User: The target is a DUF5678 domain-containing protein from a Chloroflexota bacterium.

Target sequence: MAPIISKEEAEELLAPFGGLEAALEGLRAVEANRQYLEAHREELEQQYADEWIGMLNQRVVAHGTDPEQVRQAVVDAGGDPHSVFLEHLTTDEQVWLL

Starting nanobody, numbered sequentially along the chain: QVQLQESGGGLVQAGGSLRLSCAASGSIFSINLMGWYRQAPGKEREFVAGIRSRRNIYYADSVKGRFTISRDNAKNTVYLQMNSLKPEDTAVYYCAVSYFTVVGEEPYDEGAYSYWGQGTQVTVSS

In silico complex, binder last:
Amino acid sequence: MAPIISKEEAEELLAPFGGLEAALEGLRAVEANRQYLEAHREELEQQYADEWIGMLNQRVVAHGTDPEQVRQAVVDAGGDPHSVFLEHLTTDEQVWLL
Amino acid sequence: QVQLQESGGGLVQAGGSLRLSCAASGSIFSINLMGWYRQAPGKEREFVAGIRSRRNIYYADSVKGRFTISRDNAKNTVYLQMNSLKPEDTAVYYCAVSYFTVVGEEPYDEGAYSYWGQGTQVTVSS
């Protein structure tokens, strides 16, 4: 059973994210990017094989080999520094070995 | 810090050839975008060629068919083979690299490149 916190405690916990509504909006943005990625995964893997992609508003806005530079490019494009969407894409030829 | 070292410049007669090299050091990551620019005395620096992979190669119109860009990923090195050189090719040639691409930026946009070499002089005499 999770404890209930006060409104003031919740606001302090969420202040770095801009409050509860901003935090929820960030979570929705992450989920929208994830759903777009999964719907287009094969195409994106062919286009950006073996690279990191950074997404904003259901679009790839940056890609490259250095994930920190890709992350920063998303922030520079207007992304929220607290919830940057990054994904490393691989080719089908890099099948996981057990 | 990433460091770029150009080599291969020099003096050559018109119609001759040179091969420029640029080696990058200081990062464990593969270079995403590599390019060559040049600047003649009293002129603005201009794009010459850029490469992301063997299929993503870009040339300025003034060098198409005469220059060939290539890369060796194992050595983090970009090359510019310059054939049929003309006096108007005389310039300081700079290599440039980036470890990422902003979607919508083109290889002929200087802002696409994060690191620049010191330059190597190419002089083509008539």

Model: Every structure and binding outcome discussed here is computed, not measured.

User: Any binding penalty from S30T with Y99L in the nanobody?

Model: Yes, a predicted penalty. The binder's Ser30 in CDR1 and Tyr99 in CDR3 both hydrogen-bond to the target's Thr65. With threonine and leucine there, the binder cannot be placed reliably, and either swap could be responsible.

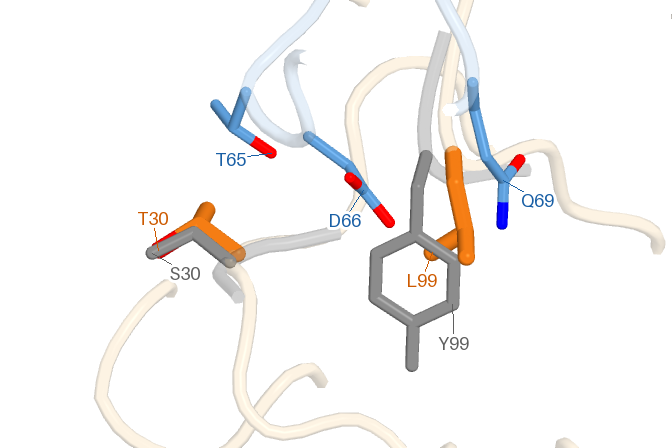
S30T and Y99L near Thr65, Asp66 and Gln69, with old side chains gray, new ones orange and target residues blue. Each close-up shows one of several predicted models, with close polar atoms joined by dashes; the text follows the consensus of the predictions, so the two can differ.

User: Is F100Y, in CDR3, likely to make the binder stickier?

Model: Yes, likely stickier. Like phenylalanine, Tyr100 rests against the target's helical residues Gln69 and Ala73, and the binder's Tyr115 gains a hydrogen bond to Gln69. The added hydroxyl may suit this partly polar surface. This becomes the best design so far.

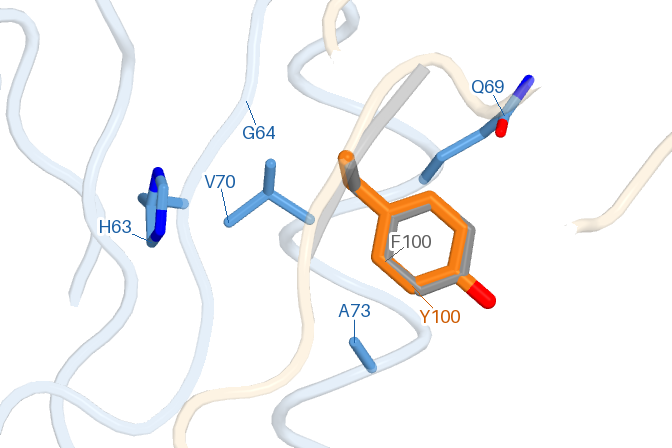
F100Y beside the target's Gln69, Val70 and Ala73.

User: After V102Y, how well does this binder bind?

Model: Probably less well than the best design so far. Val102 in CDR3 only grazes the target's Val61, Ala62 and Ala73. Tyrosine presses against both alanines and hydrogen-bonds to Ala73's backbone, while the binder's Tyr99 gains contact with Asp66 and Gln69. These added contacts leave the decline unexplained.

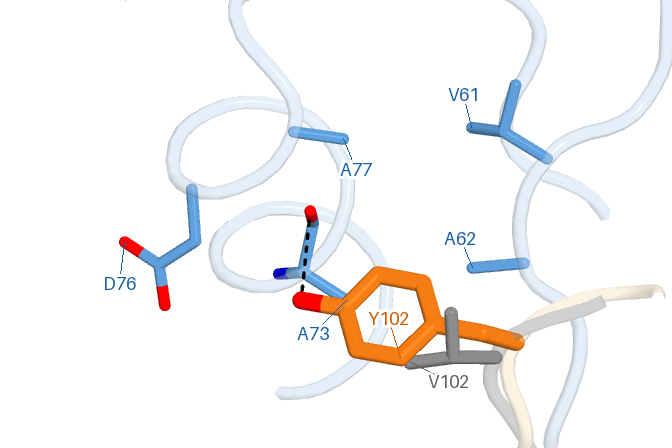
V102Y beside the target's Val61, Ala62 and Ala73.

User: Is the F29S variant a poorer binder than the best design so far?

Model: Yes, it is predicted to be much poorer. Phe29 in CDR1 lies across the target's Thr65, Asp66 and Pro67, and with serine no dependable binding arrangement emerges. A small polar side chain probably cannot replace the ring's broad cover.

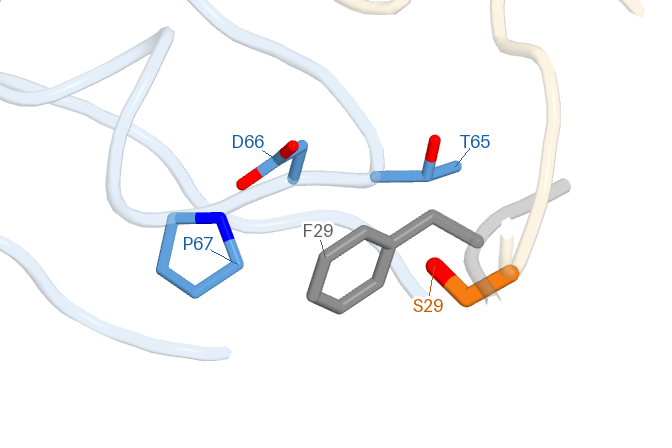
F29S beside the target's Thr65, Asp66 and Pro67.

User: Any binding penalty from V102P with Y115V?

Model: Yes, a large predicted penalty. The binder's Val102 had only light contact and its Tyr115 bonded to the target's Gln69; now the whole placement is uncertain. Proline could distort CDR3, and valine cannot make that side-chain hydrogen bond, but their effects are inseparable here.

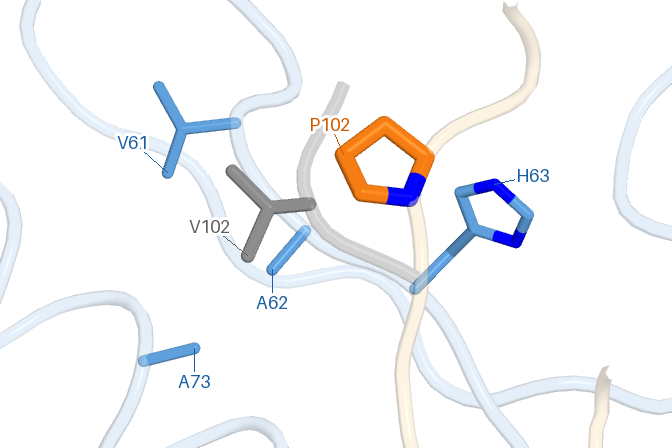
V102P laid onto the earlier design's pose, near the target's Val61, Ala62 and Ala73.

User: Are R54Q and V102L together likely to make it stickier?

Model: No, likely far less sticky. Arg54 in CDR2 hydrogen-bonds to the backbone of the target's Gln47, whereas the shorter glutamine finds no lasting partner. Leu102 settles against the target's Ala73, which valine only brushed. Neither swap can be blamed individually.

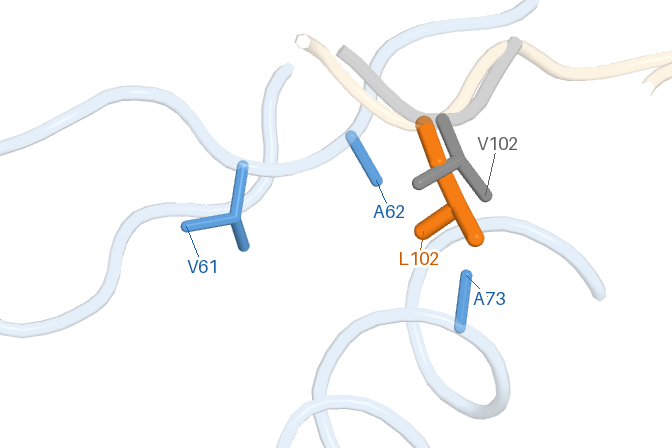
V102L beside the target's Val61, Ala62 and Ala73.

User: After Y100L and T101I, how well does it bind?

Model: Probably much less well. The binder's Tyr100 covered the target's Gln69 and Ala73, while Thr101 lay against His63 and paired with its backbone. The variant has no trustworthy docked position. Both swaps remove a hydroxyl and change shape, and either might unsettle CDR3.

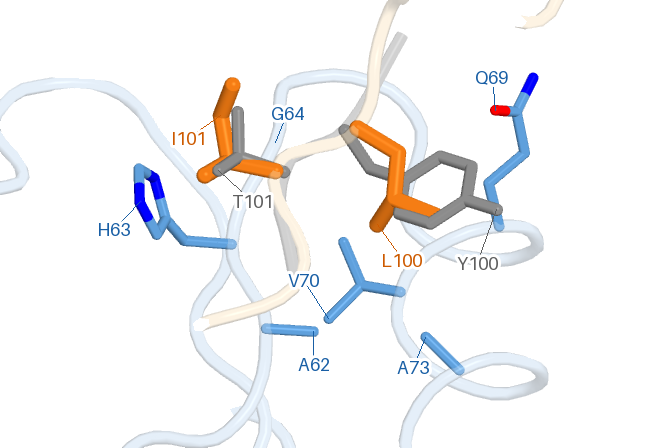
Y100L and T101I near the target's His63, Gln69 and Ala73.

User: Is the variant with F29L and S30D a poorer binder?

Model: Yes, poorer in the prediction. Leu29 still meets the target's Thr65 and Asp66 but loses Pro67, while Asp30 keeps serine's backbone hydrogen bond to Thr65. Reduced cover or a new negative charge near the target's Asp66 could account for it.

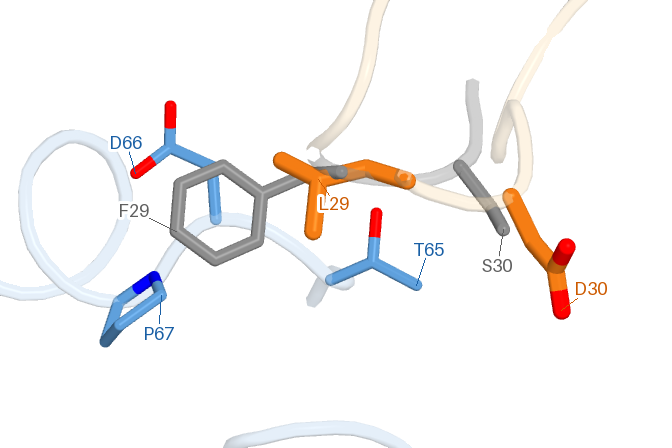
F29L and S30D beside the target's Thr65, Asp66 and Pro67.

User: Any binding penalty from Y100F with Y115Q?

Model: Yes, a heavy one is predicted. Both binder tyrosines contacted the target's Gln69, and without them the binding position is unresolved. The starting design docked with Phe100, so suspicion falls on Gln115, which may be too short or flexible to replace tyrosine.

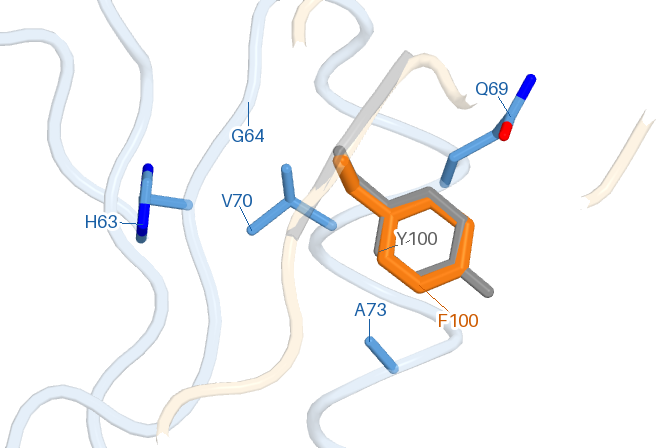
Y100F beside the target's Gln69, Val70 and Ala73.

User: Are F29Y and Y100A together likely to make it stickier?

Model: No, likely about unchanged. Tyr29 covers the target's Thr65, Asp66 and Pro67 as phenylalanine did. Ala100 keeps Gln69 and trades Ala73 for Val70, while the binder's Tyr99 gains contact with Asp66 and Gln69, including a backbone hydrogen bond to the latter. That may offset the lost ring. The pair is not kept.

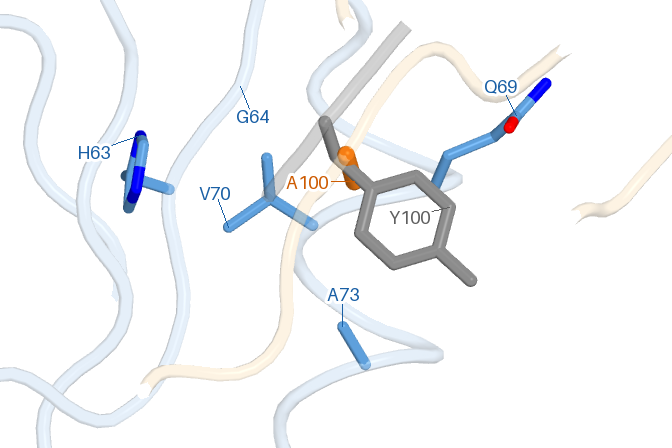
Y100A beside the target's Gln69, Val70 and Ala73.

User: After F29M and S30L, how well does it bind?

Model: Probably far less well. The binder's Phe29 and Ser30 held the target's loop around Thr65, and their replacements yield no credible placement. Flexible methionine may cover the loop less effectively, or leucine may crowd it.

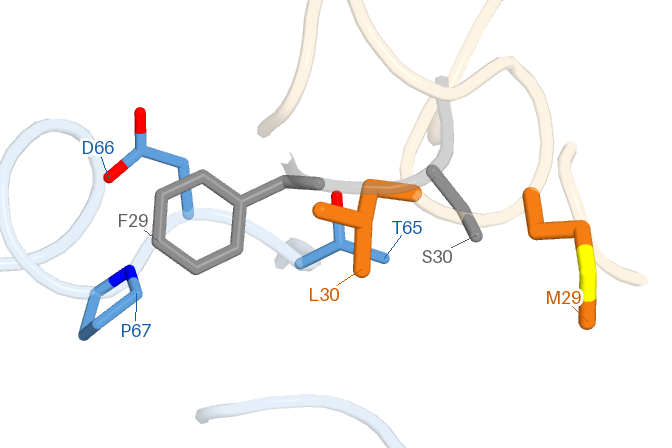
F29M and S30L laid onto the earlier design's pose, near the target's Thr65, Asp66 and Pro67.

User: Is the variant with F29R and Y100V a poorer binder?

Model: No, it is predicted to be roughly equivalent. Arg29 gives up the target's Pro67 but lies along Thr65 and Asp66, hydrogen-bonding to Thr65's backbone. Val100 touches Gln69 and Val70, leaving Ala73. The binder's Asn32 and Tyr99 gain hydrogen bonds to Thr65 and Gln69 respectively, while its Val103 loses Val60 and its Tyr115 loses the Gln69 bond. Gains and losses seem to cancel, and the best design so far stays.

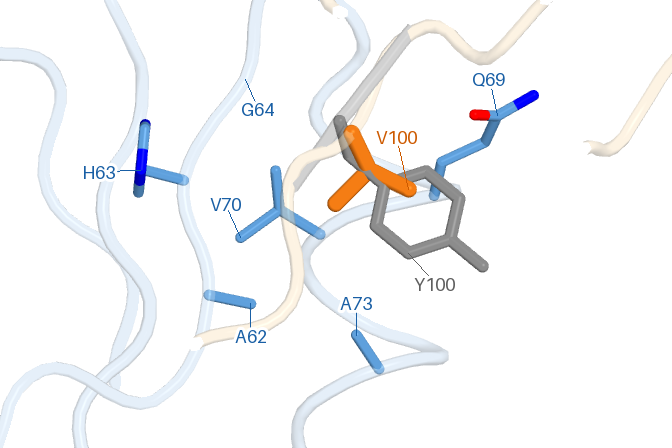
Y100V beside the target's Gln69, Val70 and Ala73.

User: Any binding penalty from Y99I?

Model: Yes, a large predicted penalty. Tyr99 pairs its backbone with the target's Thr65 and Asp66, and with isoleucine the complex becomes uncertain. Isoleucine could make those bonds in principle, so the tyrosine side chain probably helps position CDR3. That would also fit the earlier variant containing Leu99.

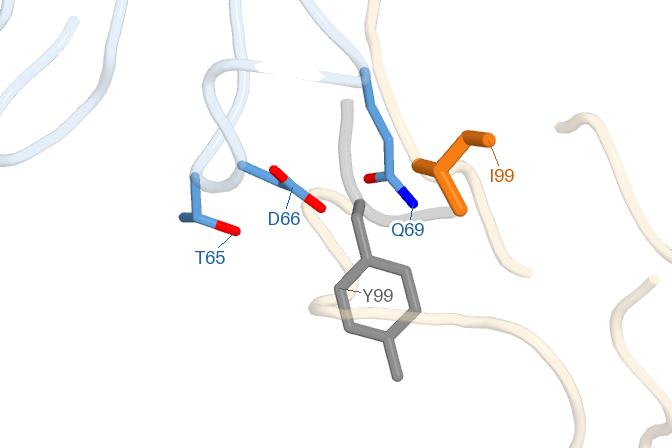
Y99I beside the target's Thr65, Asp66 and Gln69.

User: Are F29Y and R54H together likely to make it stickier?

Model: Yes, likely stickier. Tyr29 preserves the ring's contact with the target's Thr65, Asp66 and Pro67. His54 drops arginine's bond to Gln47 and has no consistent target partner. The contacts do not explain the gain or show which swap supplies it. Both join Tyr100 in the best design so far.

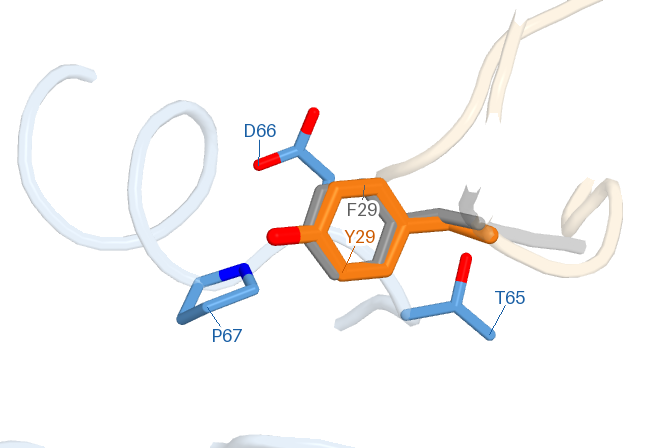
F29Y beside the target's Thr65, Asp66 and Pro67.

User: After Y29G and V103I, how well does it bind?

Model: Probably much less well. The binder's Tyr29 covered the target's Thr65 to Pro67, while Val103 in CDR3 nestled against Val60 and Val61 and paired with Val61's backbone. No convincing arrangement survives. Losing the ring echoes F29S, though the larger isoleucine may contribute.

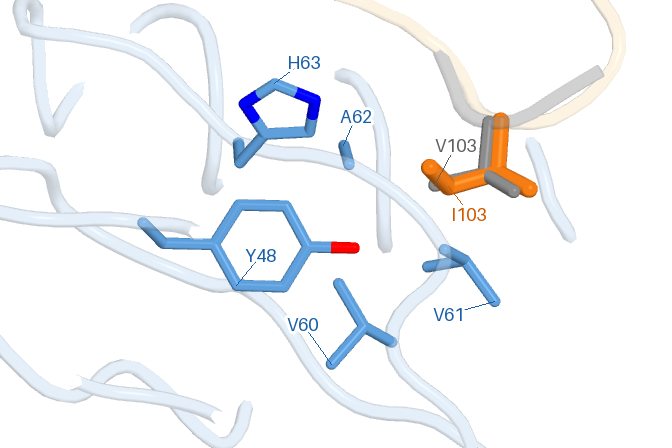
V103I beside the target's Val60 and Val61.

User: Is the V103F variant a poorer binder?

Model: Yes, far poorer according to the prediction. Phe103 retains valine's backbone pairing and contact with the target's Val61 but loses Val60. The ring is probably too bulky to sit well against this strand.

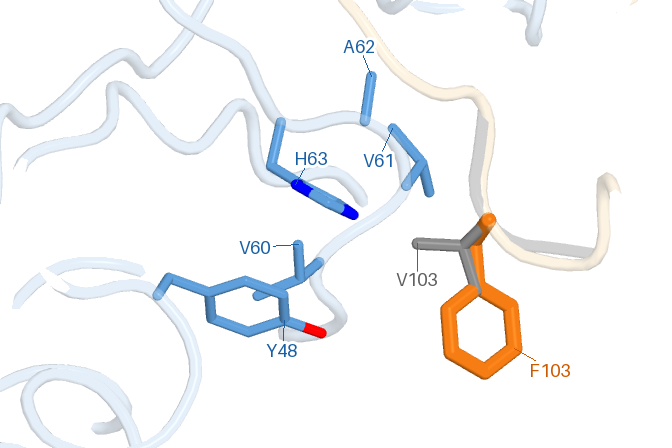
V103F beside the target's Tyr48, Val60 and Val61.

User: Any binding penalty from N32H?

Model: None; it's a predicted bonus. Asn32 in CDR1 hydrogen-bonded to the target's Glu51, whereas histidine leans against His63 and Gly64. Its flat ring may fit well over glycine's exposed backbone. Glu51 still has partners, as the binder's Ser53 and His54 hydrogen-bond to it in this design. The swap is kept.

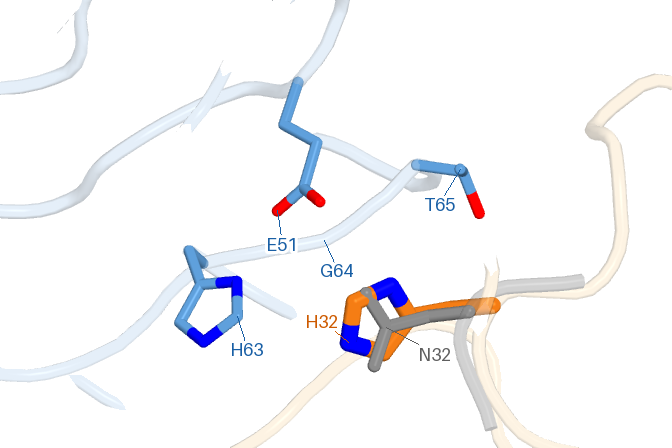
N32H near the target's Glu51, His63 and Gly64.

User: Which design is best overall, and what does this target want?

Model: The best carries F29Y, N32H, R54H and F100Y. It has a confidently modelled interface and is predicted to bind far better than the start.

Final sequence: QVQLQESGGGLVQAGGSLRLSCAASGSIYSIHLMGWYRQAPGKEREFVAGIRSHRNIYYADSVKGRFTISRDNAKNTVYLQMNSLKPEDTAVYYCAVSYYTVVGEEPYDEGAYSYWGQGTQVTVSS

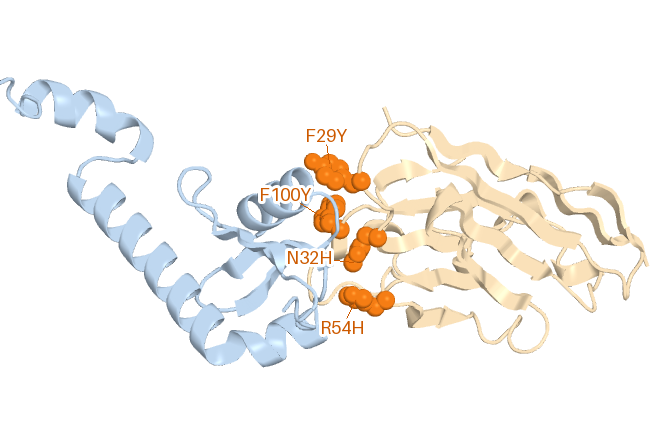
The final complex, with the target pale blue, the binder pale orange and side chains that differ from the start as orange spheres.

The predictions favor a CDR3 whose backbone pairs with the target's Val61, His63, Thr65 and Asp66, using compact Val103, Thr101 and aromatic Tyr99. Beside it, binder tyrosines 100 and 115 engage the helix at Gln69, although alanine or valine at 100 is tolerated alongside certain swaps at 29.

In CDR1, they favor an aromatic ring at 29 over the target's Thr65 to Pro67, small Ser30, and His32 against His63 and Gly64. In CDR2, polar Ser53 and His54 meet the target's Glu51, with His54 also bonding to Ala49's backbone.

They disfavor tiny side chains at binder position 29, isoleucine at 99 and bulky rings at 102 or 103. Every variant replacing Ser30, Thr101 or Tyr115 also fares worse, though each includes another swap, so keeping those residues is the cautious choice.